Tuning an antibody against ribosomal protein bL28

The starting design is an antibody Fv that sits across two stretches of its target, large ribosomal subunit protein bL28: the N-terminal loop and a mostly helical region near the C-terminus.

Target: MSRRCELTGKGPMTGNNVSHANNKTKRRFLPNLNDVTLQSETLGRGVKLRISAAALRSVDHRGGLDAFLAKAKDEELSAAALKVKKEIAKAQAAEA

Starting design: VH: QITLKESGPTLVKPTQTLTLTCTFSGFSLTPNYLGVSWIRQPPGKALEWLASIEGNDFKSYNPSLKSRLTVTKDTSKNQVVLTMTNMDPVDTATYYCARMDAFYFDYWGQGTLVTVSS VL: DIQMTQSPSSLSTSVGDRVTITCRASQDISDYLAWYQQKPGKAPKLLIYDASKLQSGVASRFSGSGSGTDFTFTISSLQPEDVATYFCQQGYDNPPTFGQGTKLEIK

Structure prediction before any mutation:
Amino acid sequence: MSRRCELTGKGPMTGNNVSHANNKTKRRFLPNLNDVTLQSETLGRGVKLRISAAALRSVDHRGGLDAFLAKAKDEELSAAALKVKKEIAKAQAAEA
Amino acid sequence: QITLKESGPTLVKPTQTLTLTCTFSGFSLTPNYLGVSWIRQPPGKALEWLASIEGNDFKSYNPSLKSRLTVTKDTSKNQVVLTMTNMDPVDTATYYCARMDAFYFDYWGQGTLVTVSS
Amino acid sequence: DIQMTQSPSSLSTSVGDRVTITCRASQDISDYLAWYQQKPGKAPKLLIYDASKLQSGVASRFSGSGSGTDFTFTISSLQPEDVATYFCQQGYDNPPTFGQGTKLEIK
């Protein structure tokens, strides 16, 4: 069983098969998951997570890891990512 | 109702490989932070965590035992399997499987006593 | 590995008494601390998580407090069914580790 993205919970997808007559014969079956280090401005350190390219683009679009995690659904996060979210929230509360 | 149950041999000879199966019901590993863990307790001693497997198929192992442990899951059967190689009499313990809710173990099986002796 | 040290190792007290058990972590674990009850021949039962939060279905006489390295578990009024071994567990870093336990008995 393939791993799921630690930030979105998305796992591999089954591709489809189109007929040769349609000239569309190949689809990718699996989103690629890569180990990346994402910087947490609040924590002042890098966080290594295995995520999809789509998740990485979403992190960049939302303005970084801290902003992404603030709005993430807990059930989509791995235990490691959930811990980072909790640590960020604690650090922000202590500085308020 | 959330339940977990351990199954497997209760007597193993030294050097043999132990294989234990945890069958669970009443939950799925759909939330990414949920997992199933194996934890043992030698008679009269503290609990020792062995391995965990999360719904995202992330596996973690106790570093002191990592070379002897393998954990796998079959989500279609709601089962998690622990394999522990090269068993020794010091490995005699009650073996539990438990649900890991991110950081803590909120539901436990009844445990199975595994005795390692000739 | 983060070591968890409990005290006392055993305790004998009377029904209705306030019981206090402590747990010390070898490093700062924030509030990633759970307390469990284990009766002889039975599996552990989660009572307290995140240092102070009561697990669903657990009696309100059980409570926890602390953060960092020093944690306290309290039974406000001991009941006969509370005879058990109690132990803490850190969830801050792998491997999760457990205290050696405190055996609670009634005089």

All structures and binding outcomes here are computer predictions, not measurements. Numbering is sequential along each chain; antibody residues are marked heavy or light, and all others are the target's.

Heavy CDR1 lies against the target around E75, heavy CDR2 meets R3 and R4, and heavy CDR3 and the light chain face K83, K86, E87 and K90. Each mutant is built from the best design so far, the current lead.

Heavy N32 grips E75 and E76, heavy Y33 rests on D74, E75, A79 and L82, and light S30 grazes E87 and K90. Do heavy N32S, heavy Y33R and light S30Y make a better, worse or equivalent binder? Far worse, by prediction. No reliable pose emerges, perhaps because the heavy loop loses its fit.

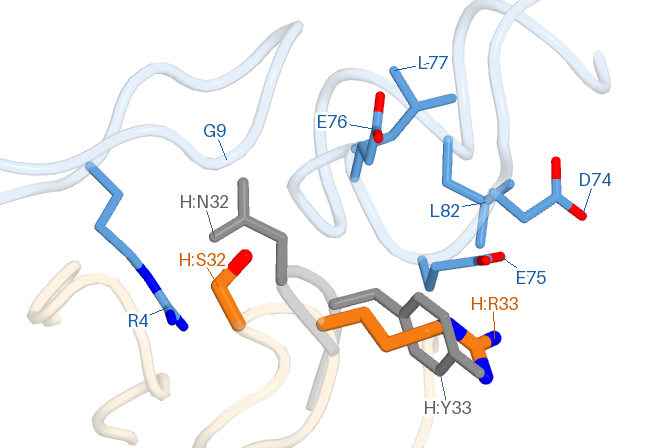
Heavy Y33R and N32S near target E75, E76 and L77, with old side chains gray, new ones orange and target residues blue. Only one of the repeated predictions is pictured each time, with dashes for its possible hydrogen bonds; the description keeps to bonds found in a majority of the models.

Heavy F103 leans on K83 and K86, while light Y32 touches K83 and hydrogen-bonds to E87. Would heavy F103A with light Y32R be expected to raise or lower binding? Lower it, sharply. The placement becomes uncertain. Both swaps remove rings that probably cushion the lysines' hydrocarbon stems.

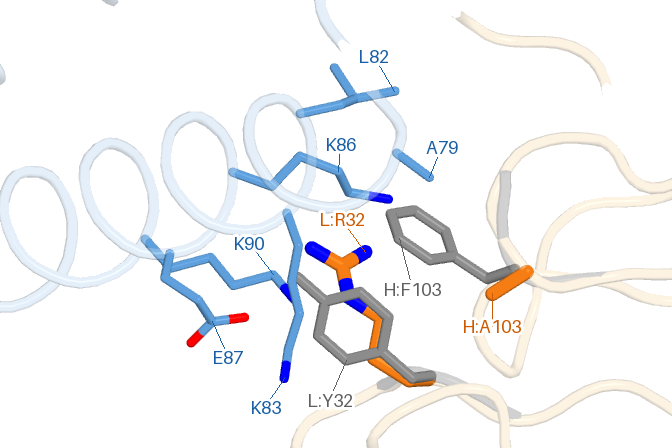
Light Y32R and heavy F103A near target K83, K86 and E87.

Heavy N56D and light S30E put acids at positions touching R4 and skimming E87 and K90, respectively. Which is predicted to bind more tightly, mutant or current lead? The current lead, by far. The mutant finds no convincing pose; nearby target glutamates may repel the added charges.

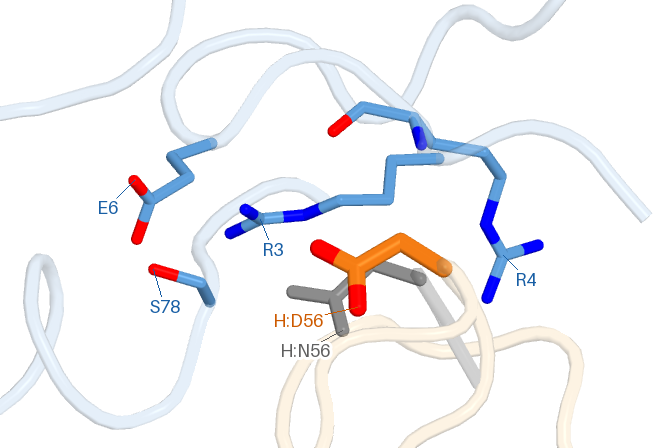
Heavy N56D near target R3, R4 and E6.

Heavy D57 has no stable contact, and light D50 forms a salt bridge with K86. Can we order heavy D57N with light D50E without losing binding? Yes, predicted binding improves, and both carry forward. Heavy N57 touches M1 and S2 and hydrogen-bonds to the M1 backbone, light E50 keeps the bridge, and heavy F58 gains E6 and R50. The broader footprint may explain it.

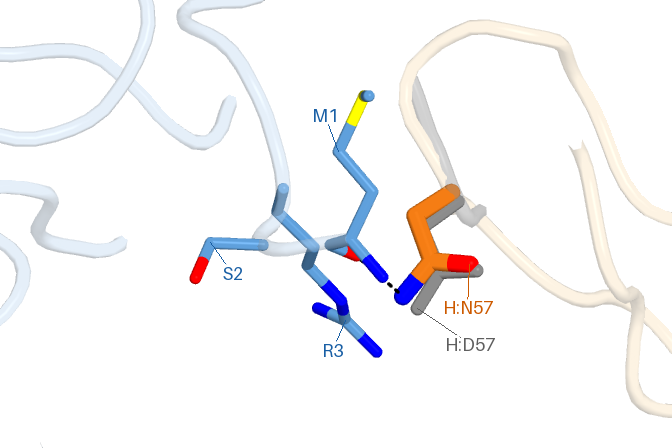
Heavy D57N beside target M1, S2 and R3.

Heavy F58 now lies against R3, E6 and R50, light E50 pairs with K86, and light P95 has no lasting contact. If we make heavy F58N, light E50D and light P95V, do we lose affinity? Yes, computed affinity plunges. With no trustworthy pose, lost ring packing or a loosened light loop are only guesses.

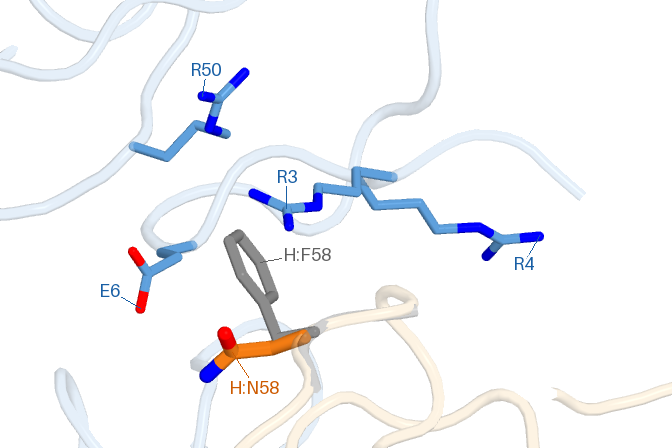
Heavy F58N near target R3, E6 and R50.

Heavy T30 brushes E75, heavy N57 holds M1 and S2, and heavy M100 has no regular target partner. Is the heavy T30S, N57D and M100R mutant better, worse or equivalent? Better, by prediction, and it becomes the current lead. Heavy S30 still brushes E75, heavy D57 keeps only S2, and heavy R100 finds no steady partner. Heavy N32 gains L77 and a bond to the C5 backbone, while heavy F58 releases E6 and R50 and heavy E54 loses a bond to A79. These mixed changes do not clearly explain the gain.

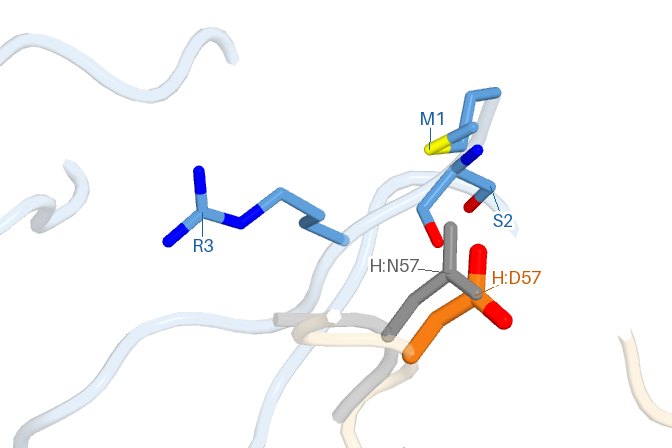
Heavy N57D beside target M1, S2 and R3.

In this lead, neither heavy R100 nor light E50 consistently touches the target. Should reverting them, with heavy R100M and light E50D, raise or lower modelled binding? Lower it, greatly. Light D50 regains the K86 bridge, but light D93 loses its bridge to K83 and heavy Y33 leaves A79, suggesting an indirect effect on how the loops sit.

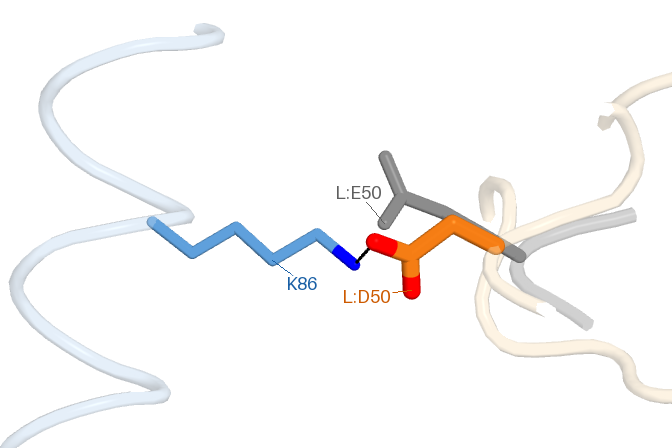
Light E50D beside target K86.

Heavy N56 and light Y92 rest against R4 and K83, respectively, and hydrogen-bond to them through their own backbones. Which should bind more tightly, heavy N56S with light Y92W, or the current lead? The mutant is predicted to, so both swaps stay. Both backbone bonds survive, heavy S56 sheds its packing, and light W92 also reaches E87. The broader ring, the smaller serine or both may help.

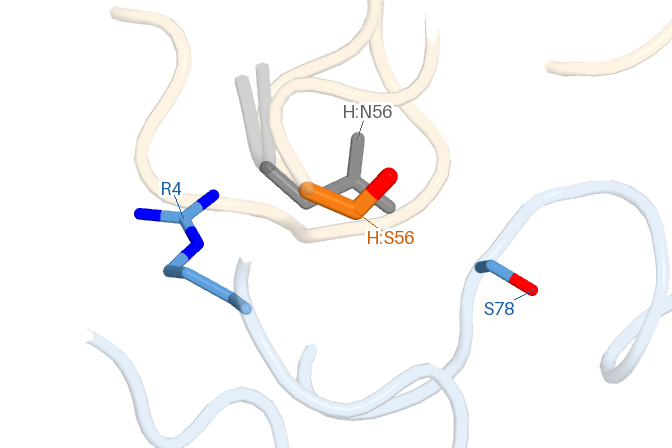
Heavy N56S beside target R4 and S78.

The heavy S30 backbone now bonds to R4, and heavy F103 still covers K83 and K86. Can we safely order heavy S30N with F103Q? No, predicted binding drops steeply. No dependable pose appears; glutamine may replace the ring poorly, though neither swap is tested alone.

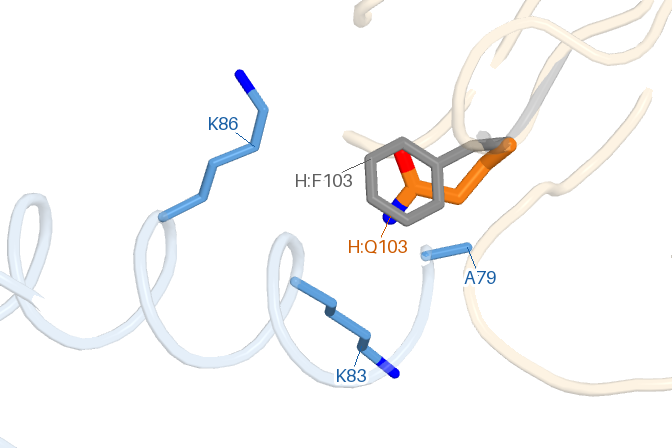
Heavy F103Q near target A79, K83 and K86.

Heavy N32 hydrogen-bonds to R4, C5, E75 and E76, heavy Y33 fills the patch around A79, and the heavy G55 backbone bonds to R4. Do heavy N32H, Y33M and G55E cost affinity? Yes, expected affinity falls a long way. The pose is unresolved, plausibly because this close network tolerates little reshaping.

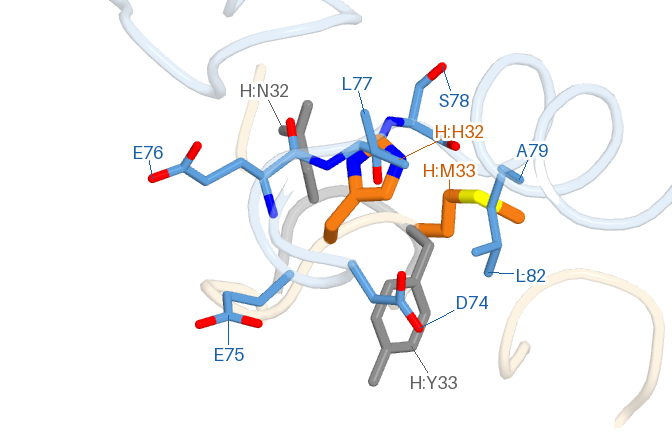
Heavy N32H and Y33M near target E75, E76, L77 and L82.

Heavy Y33 nestles among D74, E75, A79 and L82, and light S30 now hydrogen-bonds to K90. Is heavy Y33G with light S30Y better, worse or equivalent? Much worse, as modelled, with no settled pose. Glycine offers no side chain to pack, and tyrosine may crowd K90.

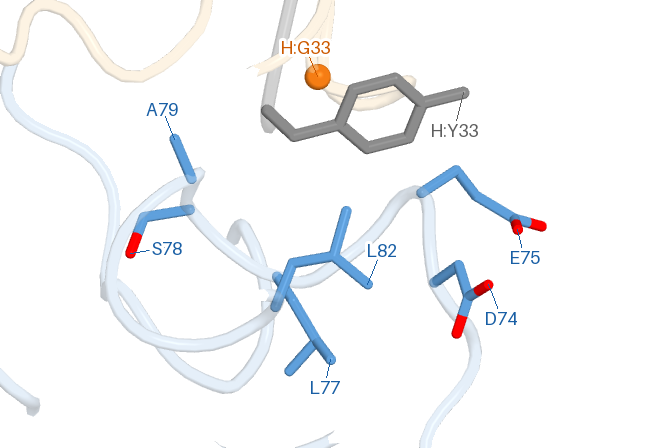
Heavy Y33G near target D74, E75, A79 and L82.

Heavy S30D, heavy P31H and light S30N alter residues contacting R4, E75 and K90, respectively. Would they raise or lower predicted binding? Lower it, severely. The placement is doubtful; losing proline's rigidity could unsettle the heavy loop.

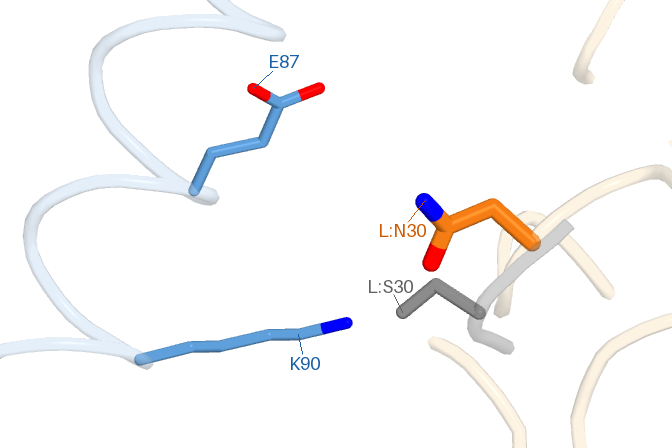
Light S30N near target E87 and K90.

Heavy F103 and light W92 share K83 and also touch K86 and E87, respectively. Which binds more tightly in the model, heavy F103T with light W92Y, or the current lead? The current lead, by a wide margin. The mutant lacks a credible pose. Since earlier leads tolerate light Y92, suspicion falls on losing the phenylalanine.

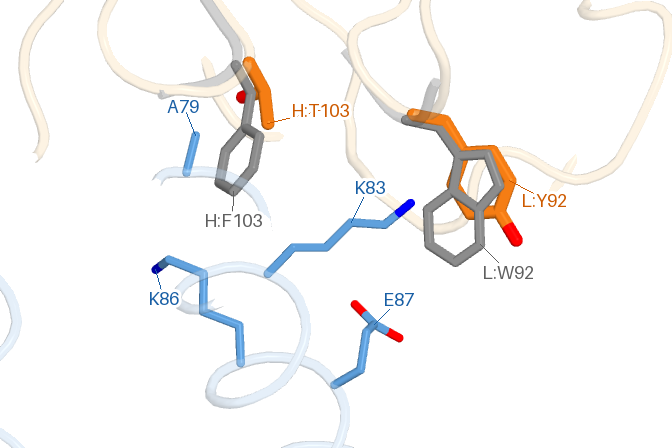
Light W92Y and heavy F103T near target K83, K86 and E87.

Heavy L29 and heavy S56 both hold R4 through their backbones. Can we order heavy L29I with S56D without sacrificing binding? No, computed binding drops. Heavy I29 disengages, and heavy D56 touches R4 without the hydrogen bond. Backbone geometry seems to matter more here than an opposite charge.

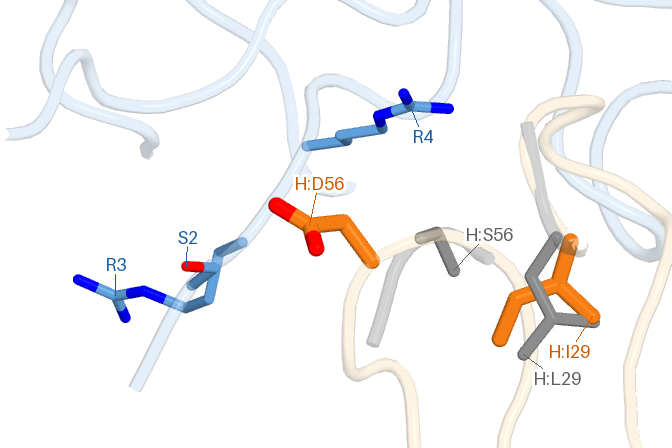
Heavy S56D and L29I near target S2, R3 and R4.

Heavy L29 bonds to R4, whereas light E50 only skims K86. If we make heavy L29V and light E50S, do we lose affinity? Yes, predicted affinity falls. Heavy V29 scarcely reaches R4, and light S50 has no lasting contact. Like isoleucine, valine branches next to the backbone, which may shift the loop.

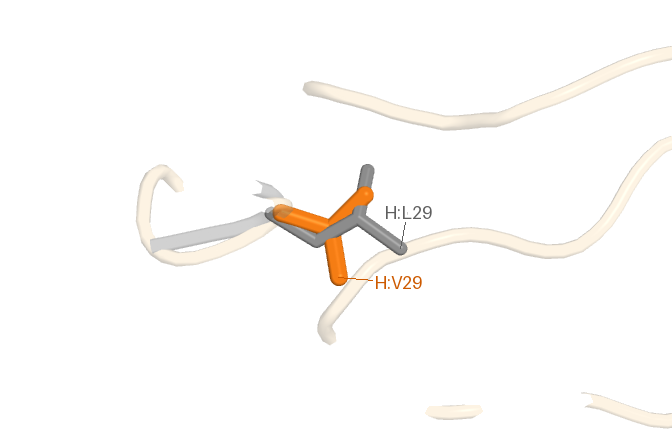
Heavy L29V, with no target residue close enough to draw.

Heavy N32 links R4 and C5 with E75 through L77, heavy D57 touches S2 and R3, and light D93 pairs with K83. Do heavy N32Y, heavy D57P and light D93E give a better, worse or equivalent binder? Far worse, by prediction. Heavy Y32 rests on R4, E76 and L77 but keeps only the E75 hydrogen bond, heavy P57 shifts to R4, and light E93 loses the salt bridge. Packing apparently cannot replace those polar contacts.

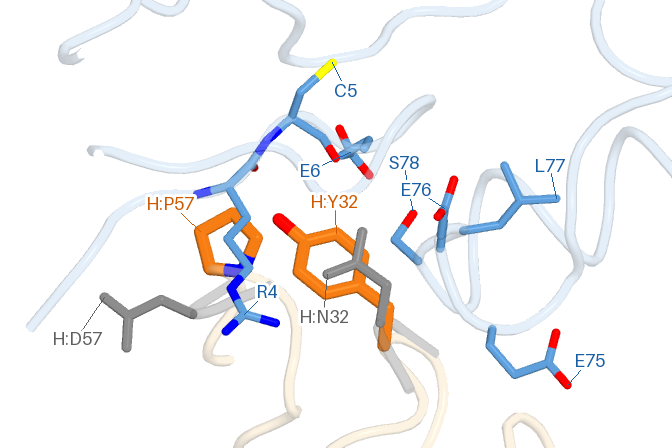
Heavy N32Y and D57P near target R4, C5, E75 and E76.

The best design overall carries heavy T30S, N56S and M100R with light D50E and Y92W, and is predicted to bind far better than the start.

Its sequence: VH: QITLKESGPTLVKPTQTLTLTCTFSGFSLSPNYLGVSWIRQPPGKALEWLASIEGSDFKSYNPSLKSRLTVTKDTSKNQVVLTMTNMDPVDTATYYCARRDAFYFDYWGQGTLVTVSS VL: DIQMTQSPSSLSTSVGDRVTITCRASQDISDYLAWYQQKPGKAPKLLIYEASKLQSGVASRFSGSGSGTDFTFTISSLQPEDVATYFCQQGWDNPPTFGQGTKLEIK

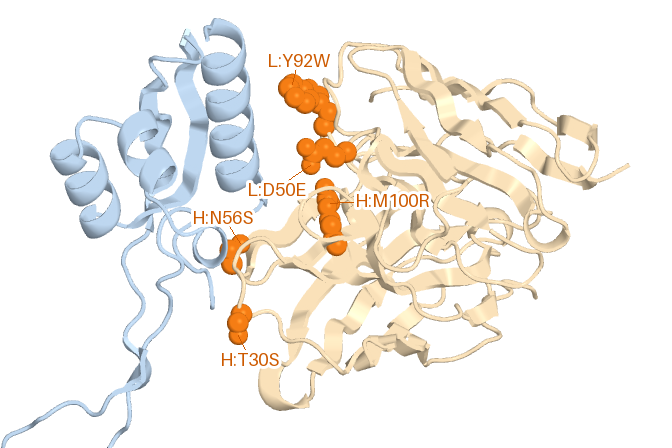
The whole final complex, with the target pale blue, the antibody pale orange and side chains that differ from the start as orange spheres.

The predictions favor a binder that ties the target's two stretches together. Heavy position 32 suits a compact asparagine that hydrogen-bonds to both, flanked by proline at heavy 31 and tyrosine at heavy 33. R4 is held largely by backbone, with leucine at heavy 29 and small residues at heavy 30, 55 and 56. Along the lysine-rich helix, the favored pattern is aromatic rings at heavy 103, light 32 and light 92, with aspartates at light 31 and 93 pairing with K90 and K83, and serine at light 30. Heavy R100 and light E50 are best kept together despite little direct contact.

Because swaps come in groups, individual roles remain inferences. Still, the predictions argue against removing interface rings, placing isoleucine or valine at heavy 29, or adding acids simply because a target arginine or lysine lies nearby.